Designing a minibinder for RuvA

The target is the bacterial Holliday junction branch migration complex subunit RuvA.

Target sequence: MSPIARLRGVVLERGPGWLIVEVGGLGLQVYASAAALSSAREGETVELHTHLVVRDESWALYGFPTREELELFRSLIGVGGVGPRLALALLSALGAPALSDAIARGDADALARTPGVGRKLAGRIVLELRGRLAAEAATPPEQREVLEALLALGYSRDEAREALRLADLPPDAPLEEKLRAVLRRLAR

Starting binder sequence: SEEDLKKEFKKAVEELEKEIKKVVKSDAPVKQFKELVKEMEKEAKSEEAWASAIDFLENMISQLKAQQ

Co-folded model of the target and the binder:
């Protein structure tokens, strides 16, 4: 998980699978899901959730309209055989809600309809992600921000979830107060 | 001030270059990054532009650290 992964700027140009977003006076190319493209208009300010990929040949920035889609993207690229381009294709073909649902149901055939995703790879995606997505869905929405912050600080998912469960935080407390309480327990 | 922002920008550039070098074996992404920095310095003509560039670099640093 990345603690803060947002890019804000004026959309200078749109193209197939990408945006140019103005940052510091410079147009930056952002590879974008179909959902991100449909929410972005030239001349208007966009706020995207982004993921940076650095490789031996170059770096690239990937952008999504919601945190949910970004996290699903990150989950997908963690599966062997699934790179950023294929993950983007899956998200663009199915949409984040339908893709997440298909994984939760074990519906590898739904994933395999995406070009470049065969039955073997689709099965691997379902196998590796089904349990992770089910566990994330079980996290109360008011606790997700705290959980993500704990993961960014280096705690394991199990440690973070256990600490959240034991802390019994009021759902309407400010994020900072929630984090302080949970970190206090983890330091014990 | 603009001088303070330029100083902060240079600090962020140094930190991001360090983080990129932890991730890759080759010089290509570092060279690509340095070209980006050159263009940002050329195009930044206001305190708002400098602040935007700094926020972007700090975001990239944060993401690379989180991926390790």
């Amino acid at each position: 998980m990345s603690p803060i992964a947002r890019l804000r700027g004026v959309v200078l140009e749109r193209g197939p699978g990408w945006l140019i977003v103005e940052v510091g006076g410079l147009g930056l190319q952002v590879y974008a899901s179909a959902a991100a493209l449909s929410s972005a208009r030239e001349g208007e300010t966009v706020e995207l959730h982004t993921h940076l990929v650095v490789r031996d040949e170059s770096w690239a920035l990937y952008g999504f309209p919601t945190r949910e889609e970004l996290e699903l993207f990150r989950s997908l690229i963690g599966v062997g055989g699934v790179g950023p381009r294929l993950a983007l294709a899956l998200l663009s073909a199915l949409g984040a809600p339908a893709l997440s649902d298909a994984i939760a149901r074990g519906d590898a055939d739904a994933l395999a309809r995406t070009p470049g995703v065969g039955r073997k790879l689709a099965g691997r995606i379902v196998l590796e992600l089904r349990g992770r997505l089910a566990a994330e869905a079980a996290t109360p929405p008011e606790q997700r921000e705290v959980l993500e912050a704990l993961l960014a600080l280096g705690y394991s998912r199990d440690e973070a979830r256990e600490a959240l469960r034991l802390a019994d935080l009021p759902p309407d407390a400010p994020l900072e107060e929630k984090l302080r309480a949970v970190l206090r327990r983890l330091a014990r | 001030s603009e001088e303070d922002l330029k100083k902060e920008f240079k600090k962020a550039v140094e930190e991001l270059e360090k983080e990129i070098k932890k991730v890759v074996k080759s010089d290509a992404p570092v060279k690509q990054f340095k070209e980006l920095v050159k263009e940002m310095e050329k195009e930044a003509k206001s305190e708002e532009a400098w602040a935007s560039a700094i926020d972007f670099l700090e975001n990239m640093i944060s993401q690379l650290k989180a991926q390790q």

Every structure and binding outcome here is a computed prediction, and nothing has been measured.

The first design makes the substitution Leu64His in the binder's third helix, where leucine rests against the target's Leu52 and Val54. In which direction, if any, does predicted binding move from the starting design, which serves as the baseline? It moves sharply downward, and the baseline stays. No reliable bound arrangement emerges, so the histidine's contacts are unknown. A polar ring is probably a poor replacement for leucine against these hydrophobic strand residues.

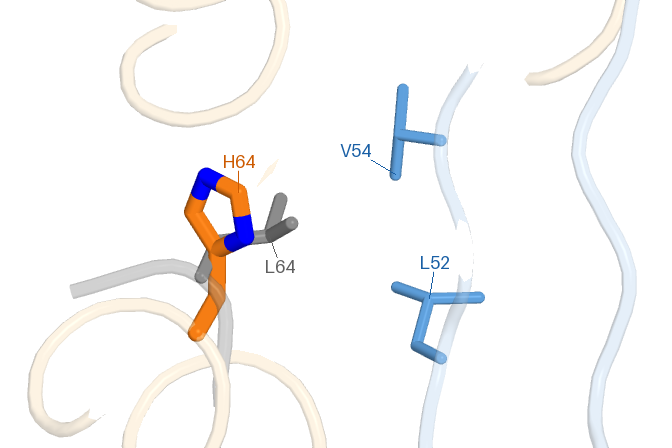
Leu64His beside the target's Leu52 and Val54, with the old side chain in gray, the new one in orange and target residues in blue. Throughout, dashed lines are the polar contacts of just the one model drawn; a bond that most other predictions lack is treated as absent in the text.

Gln63Leu changes the neighboring binder position. The glutamine lies against the target's Ala5, His51 and Leu52, and it hydrogen-bonds to Thr50 and to the backbone of Thr50 and Leu52. Is the expected effect on affinity enhancing, neutral or detrimental? It is strongly detrimental, and the substitution is dropped. The binder cannot be placed with confidence. Leucine is close to glutamine in size but lacks its amide, which suggests that this site depends on hydrogen bonding along the target's strand.

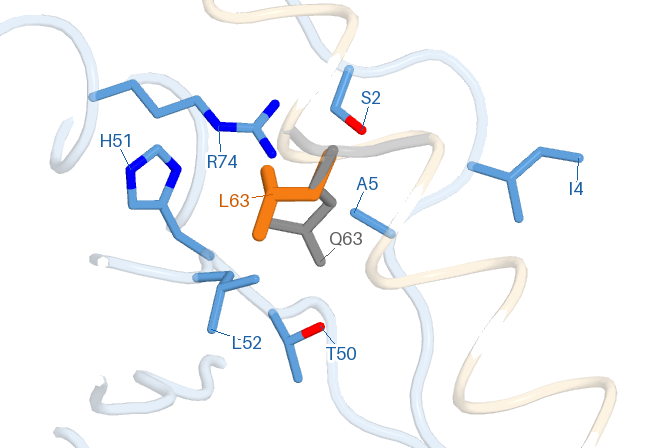
Gln63Leu, with the variant laid onto the earlier design's pose, near the target's Ala5, Thr50, His51 and Leu52.

Leu64Glu returns to the binder leucine that meets the target's Leu52 and Val54. Would this design be predicted to bind less well than the baseline? Yes, far less well, so leucine stays. Again the model offers no trustworthy complex. Burying a carboxylate against hydrocarbon side chains is costly, and the histidine and glutamate results together point to a need for a nonpolar residue here.

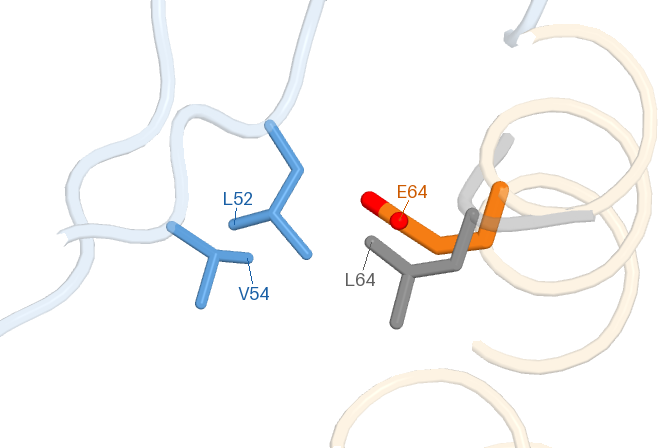
Leu64Glu beside the target's Leu52 and Val54.

Phe56Tyr adds a hydroxyl to a ring in the binder's third helix that sits on the target's Leu7, Val23 and Leu28. How does the design compare with the baseline in modelled binding? It binds worse and is set aside. Tyrosine keeps the same partners, but hydrogen bonds disappear between binder Gln32 and target Trp59, and between binder Ser52 and the backbone of target Gly24. The hydroxyl may be hard to accommodate in such a hydrophobic patch, nudging the binder out of place.

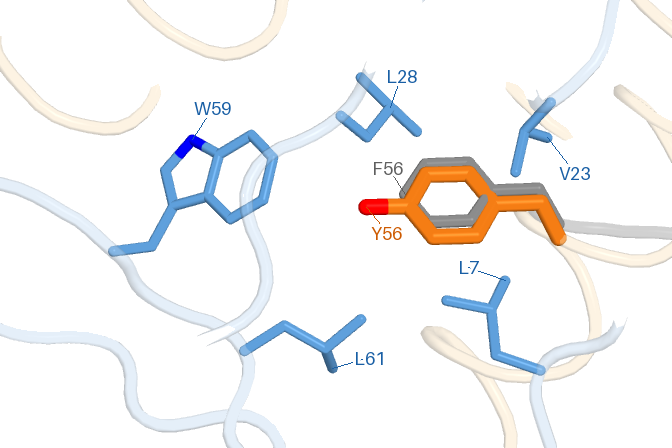
Phe56Tyr among the target's Leu7, Val23, Leu28, Trp59 and Leu61.

Ser26Pro falls in the loop between the binder's first and second helices. The serine touches the target's Asp56 and hydrogen-bonds to its backbone. Could the substitution give a tighter predicted hold? No, the hold is looser, and serine is retained. Proline only grazes Asp56, and nearby contacts shift. Binder Gln32 trades its hydrogen bonds with target Trp59 for one to the backbone of target Glu57, whose contact with binder Ala28 passes to binder Pro29. Proline cannot donate a hydrogen bond and restricts the backbone, so it probably both removes an anchor and reshapes the loop.

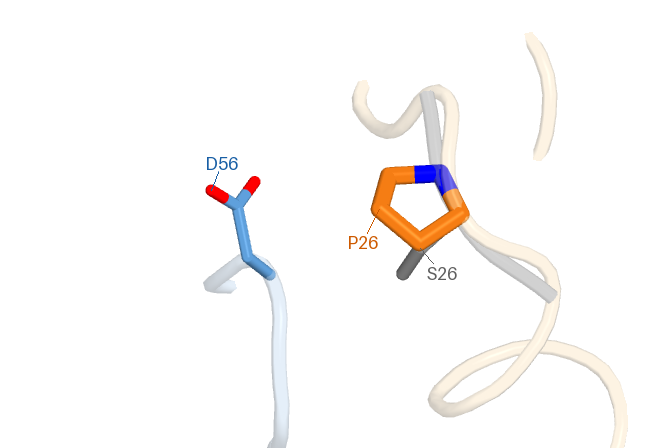
Ser26Pro near the target's Asp56, with the old binder laid onto the new pose.

Leu36Ile swaps one isomer for another in the binder's second helix, where leucine contacts the target's Leu26, Leu28 and Trp59. Does computed binding rise, fall or hold steady? It falls, leaving the baseline unchanged. Of those partners, isoleucine keeps only Trp59. Binder Met40 picks up target Leu26, while binder Gln63 loses its bond to the backbone of target Thr50. Isoleucine branches closer to the main chain, which likely stops it from spanning the patch as leucine does.

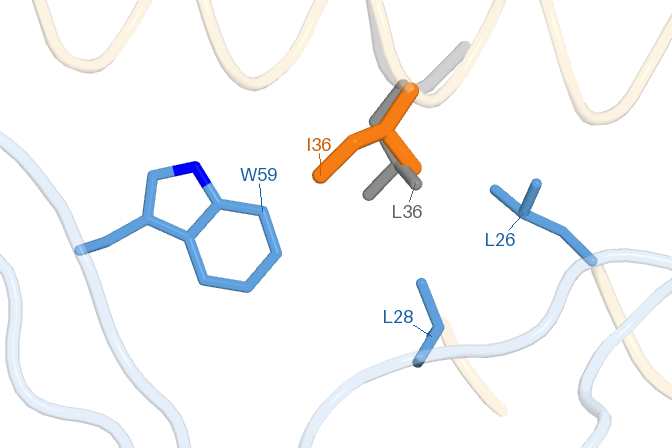
Leu36Ile with the target's Leu26, Leu28 and Trp59.

Glu43Trp lies farther along the binder's second helix, where glutamate leans on Gly25 in a target loop. Should its predicted effect be classed as enhancing, neutral or detrimental? It is severely detrimental, and the design is discarded. No dependable binding geometry is found. Glycine lets a partner come very close to the target's backbone, and there may be no room for a large, rigid indole at that distance.

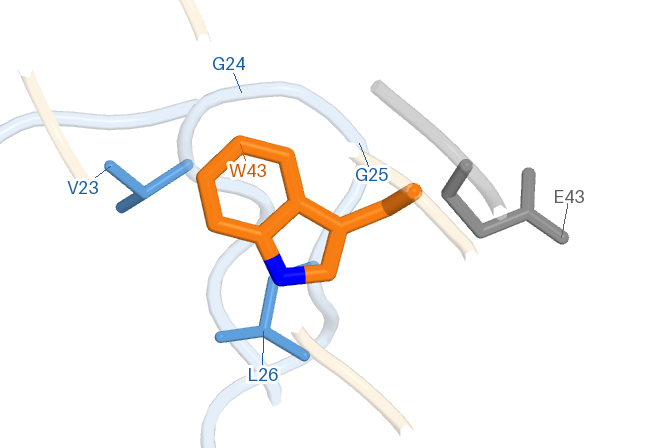
Glu43Trp beside the target's Val23, Gly24, Gly25 and Leu26.

Glu43Tyr replaces the same binder glutamate, the one against target Gly25. Is this design expected to bind less well than the baseline? Yes, though the drop is smaller than with tryptophan, and it is not kept. Tyrosine makes only glancing contact with the target's Gly24 and Gly25. Hydrogen bonds are lost between binder Gln32 and target Trp59, and between binder Asn59 and the backbone of target Arg6. Both aromatic rings seem too bulky to settle against this loop.

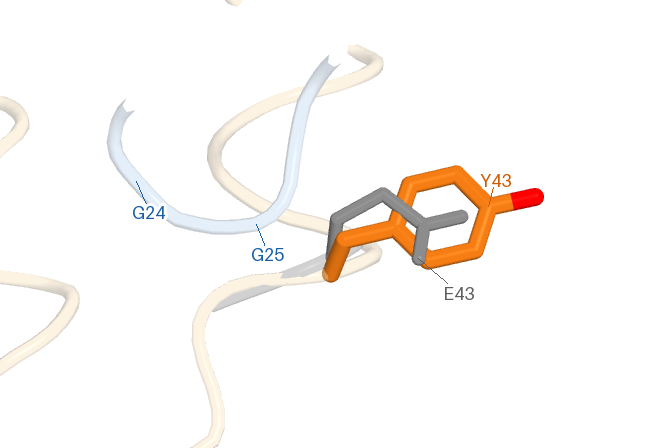
Glu43Tyr beside the target's Gly24 and Gly25.

Phe33Leu alters a residue in the binder's second helix that just brushes the target's Trp59. How does its predicted binding compare with the baseline's? It binds better and becomes the new baseline. Leucine also only brushes Trp59, but the backbone of binder Pro29 gains a hydrogen bond to that tryptophan. Meanwhile binder Gln32 loses its bond to the Trp59 side chain, binder Pro29 leaves target Asp56, and binder Gln63 packs less against target Leu52. These mixed changes do not clearly explain the gain, though a smaller side chain may let the helix settle differently.

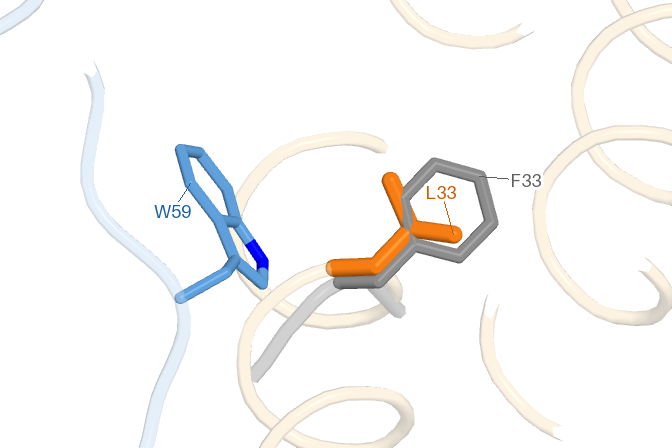
Phe33Leu near the target's Trp59.

Glu43Ala, made on the baseline carrying Leu33, shortens the binder side chain that rests on target Gly25. Could it tighten the modelled hold on the target? Yes, the hold is tighter, and Ala43 is carried forward. Alanine keeps the contact with Gly25 and adds one with target Leu26. Taken with the tryptophan and tyrosine results, this suggests that a small side chain lets the helix lie close to the loop. Removing a charge next to a leucine may also help.

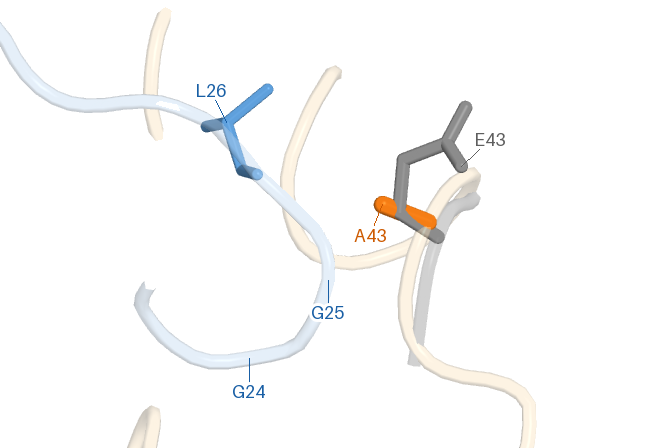
Glu43Ala against the target's Gly24, Gly25 and Leu26.

Ala28Gly removes the methyl group near the start of the binder's second helix that touches the target's Glu57. Which way, if either, does predicted binding shift? It shows no clear shift, so alanine remains. Glycine hardly reaches the target's Asp56 and Glu57, but binder Pro29 now contacts both. Binder Asn59 also gains contact with target Ala5, while binder Leu36 loses target Leu26. The methyl group appears to contribute little that its neighbor cannot supply.

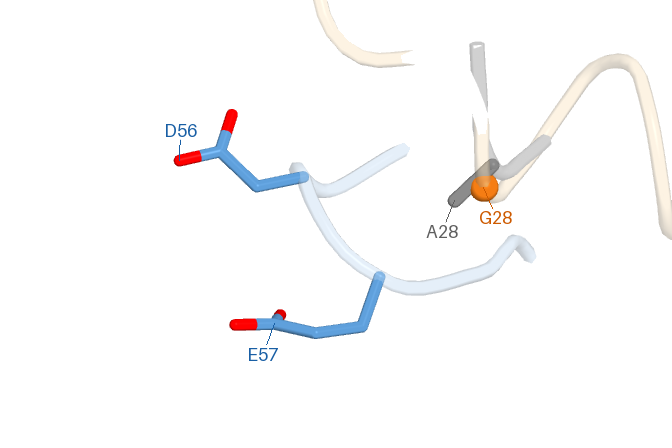
Ala28Gly near the target's Asp56 and Glu57.

Ser52Ala takes the hydroxyl from a serine in the binder's third helix that hydrogen-bonds to the backbone of target Gly24. Is the computed effect on affinity enhancing, neutral or detrimental? It is neutral, and the baseline keeps serine. Alanine only skims the target's Val23 and Gly24, and binder Leu36 loses contact with target Leu26. The serine's bond seems dispensable, perhaps because water can take its place at the edge of the interface.

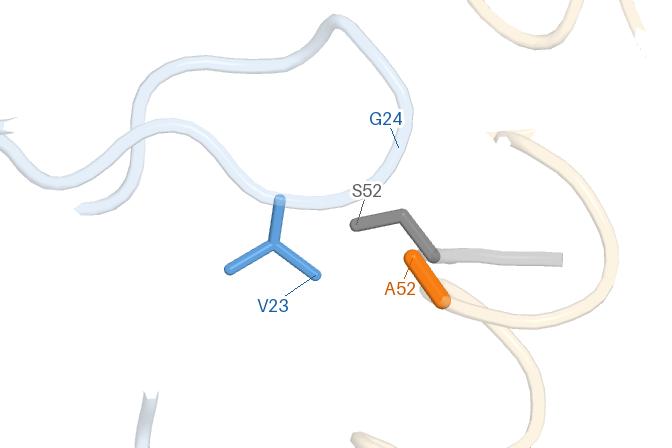
Ser52Ala near the target's Val23 and Gly24.

Gln67His sits near the end of the binder's third helix. The glutamine lies against the target's His51 and hydrogen-bonds to it and to the backbone of target Leu52. Would the design be predicted to bind less well than the baseline? Yes, much less well, and glutamine stays. Histidine touches the target's His51 and Arg74 but makes neither hydrogen bond, and binder Leu64 loses contact with target Val54. The shorter, stiffer side chain probably cannot reproduce the amide's geometry, loosening this end of the helix.

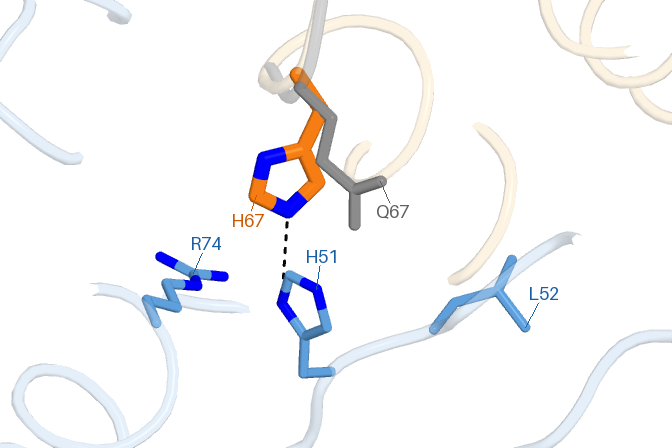
Gln67His with the target's His51, Leu52 and Arg74.

Ala53Gln lengthens a side chain in the binder's third helix that scarcely reaches the target's Val23 and Gly24. How does expected binding compare with the baseline? It is better, and Gln53 joins Leu33 and Ala43 in the baseline. Glutamine lies against target Gly24 and hydrogen-bonds to its backbone, while binder Ser52 gives up its own bond there. Because one bond replaces another, the gain plausibly comes from the added packing or from better bond geometry.

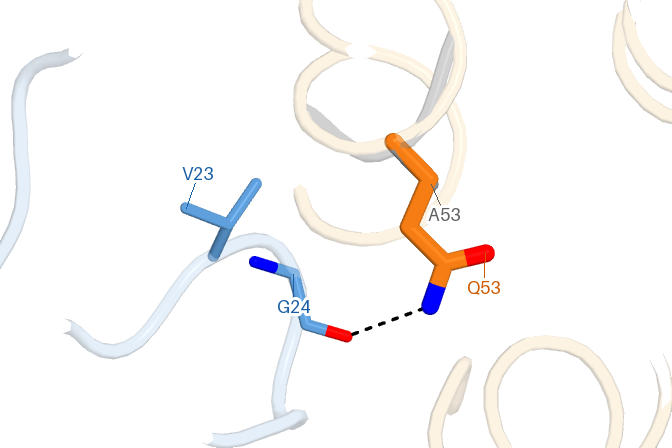
Ala53Gln beside the target's Val23 and Gly24.

Gln32Tyr changes a residue in the binder's second helix that contacts the target's Ser58 and Trp59 and hydrogen-bonds to the Trp59 backbone. Might it give the binder a tighter predicted grip? No, the grip is looser, and the substitution is left behind. Tyrosine still touches Trp59 but loses Ser58 and the backbone bond. The binder's Val23, Ala28 and Pro29 also part from the target's Val54, Glu57 and Ser58, respectively. The ring likely pushes this region away while failing to replace the amide.

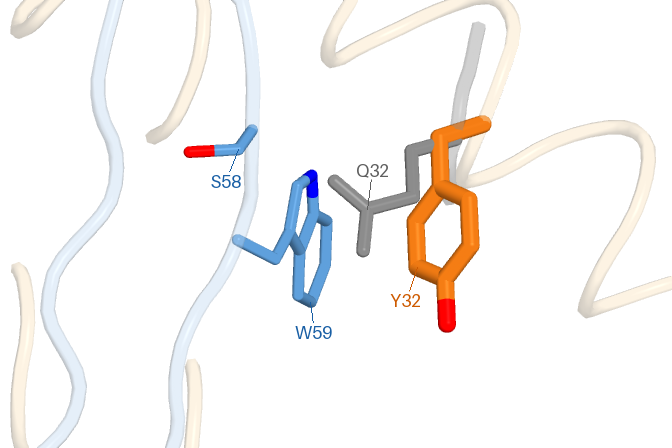
Gln32Tyr beside the target's Ser58 and Trp59.

The best design overall combines Phe33Leu, Glu43Ala and Ala53Gln. It is predicted to bind far better than the starting design, and its interface is modelled with confidence.

Final binder sequence: SEEDLKKEFKKAVEELEKEIKKVVKSDAPVKQLKELVKEMEKAAKSEEAWASQIDFLENMISQLKAQQ

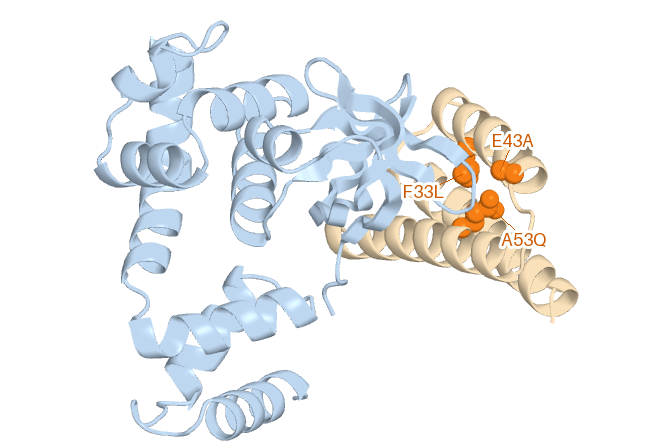
The whole final complex, with the target in pale blue, the binder in pale orange and the side chains that differ from the start as orange spheres.

The predictions favor a binder that covers the target's hydrophobic strands with well-fitted nonpolar side chains. Binder Leu64 meets target Leu52 and Val54, binder Phe56 covers target Leu7, Val23, Leu28 and Leu61, and binder Leu36 meets target Leu26 and Trp59. They disfavor histidine or glutamate at binder position 64, an added hydroxyl at 56 and isoleucine's early branch at 36.

They also favor polar side chains that reach the target's backbone. The binder's Gln63 and Gln67 bond along the target strand from Thr50 to Leu52, its Gln32 bonds to target Trp59, and its Ser26 bonds to target Asp56. Every replacement tried at these positions lowers predicted binding, most sharply at 63 and 67.

Around the target's Gly24 and Gly25 loop, the predictions favor a small residue at binder position 43, where aromatic rings are best avoided, and a glutamine reaching in from position 53. Leucine is preferred to phenylalanine at binder position 33, for reasons that remain unclear, while positions 28 and 52 tolerate the smaller side chains tried.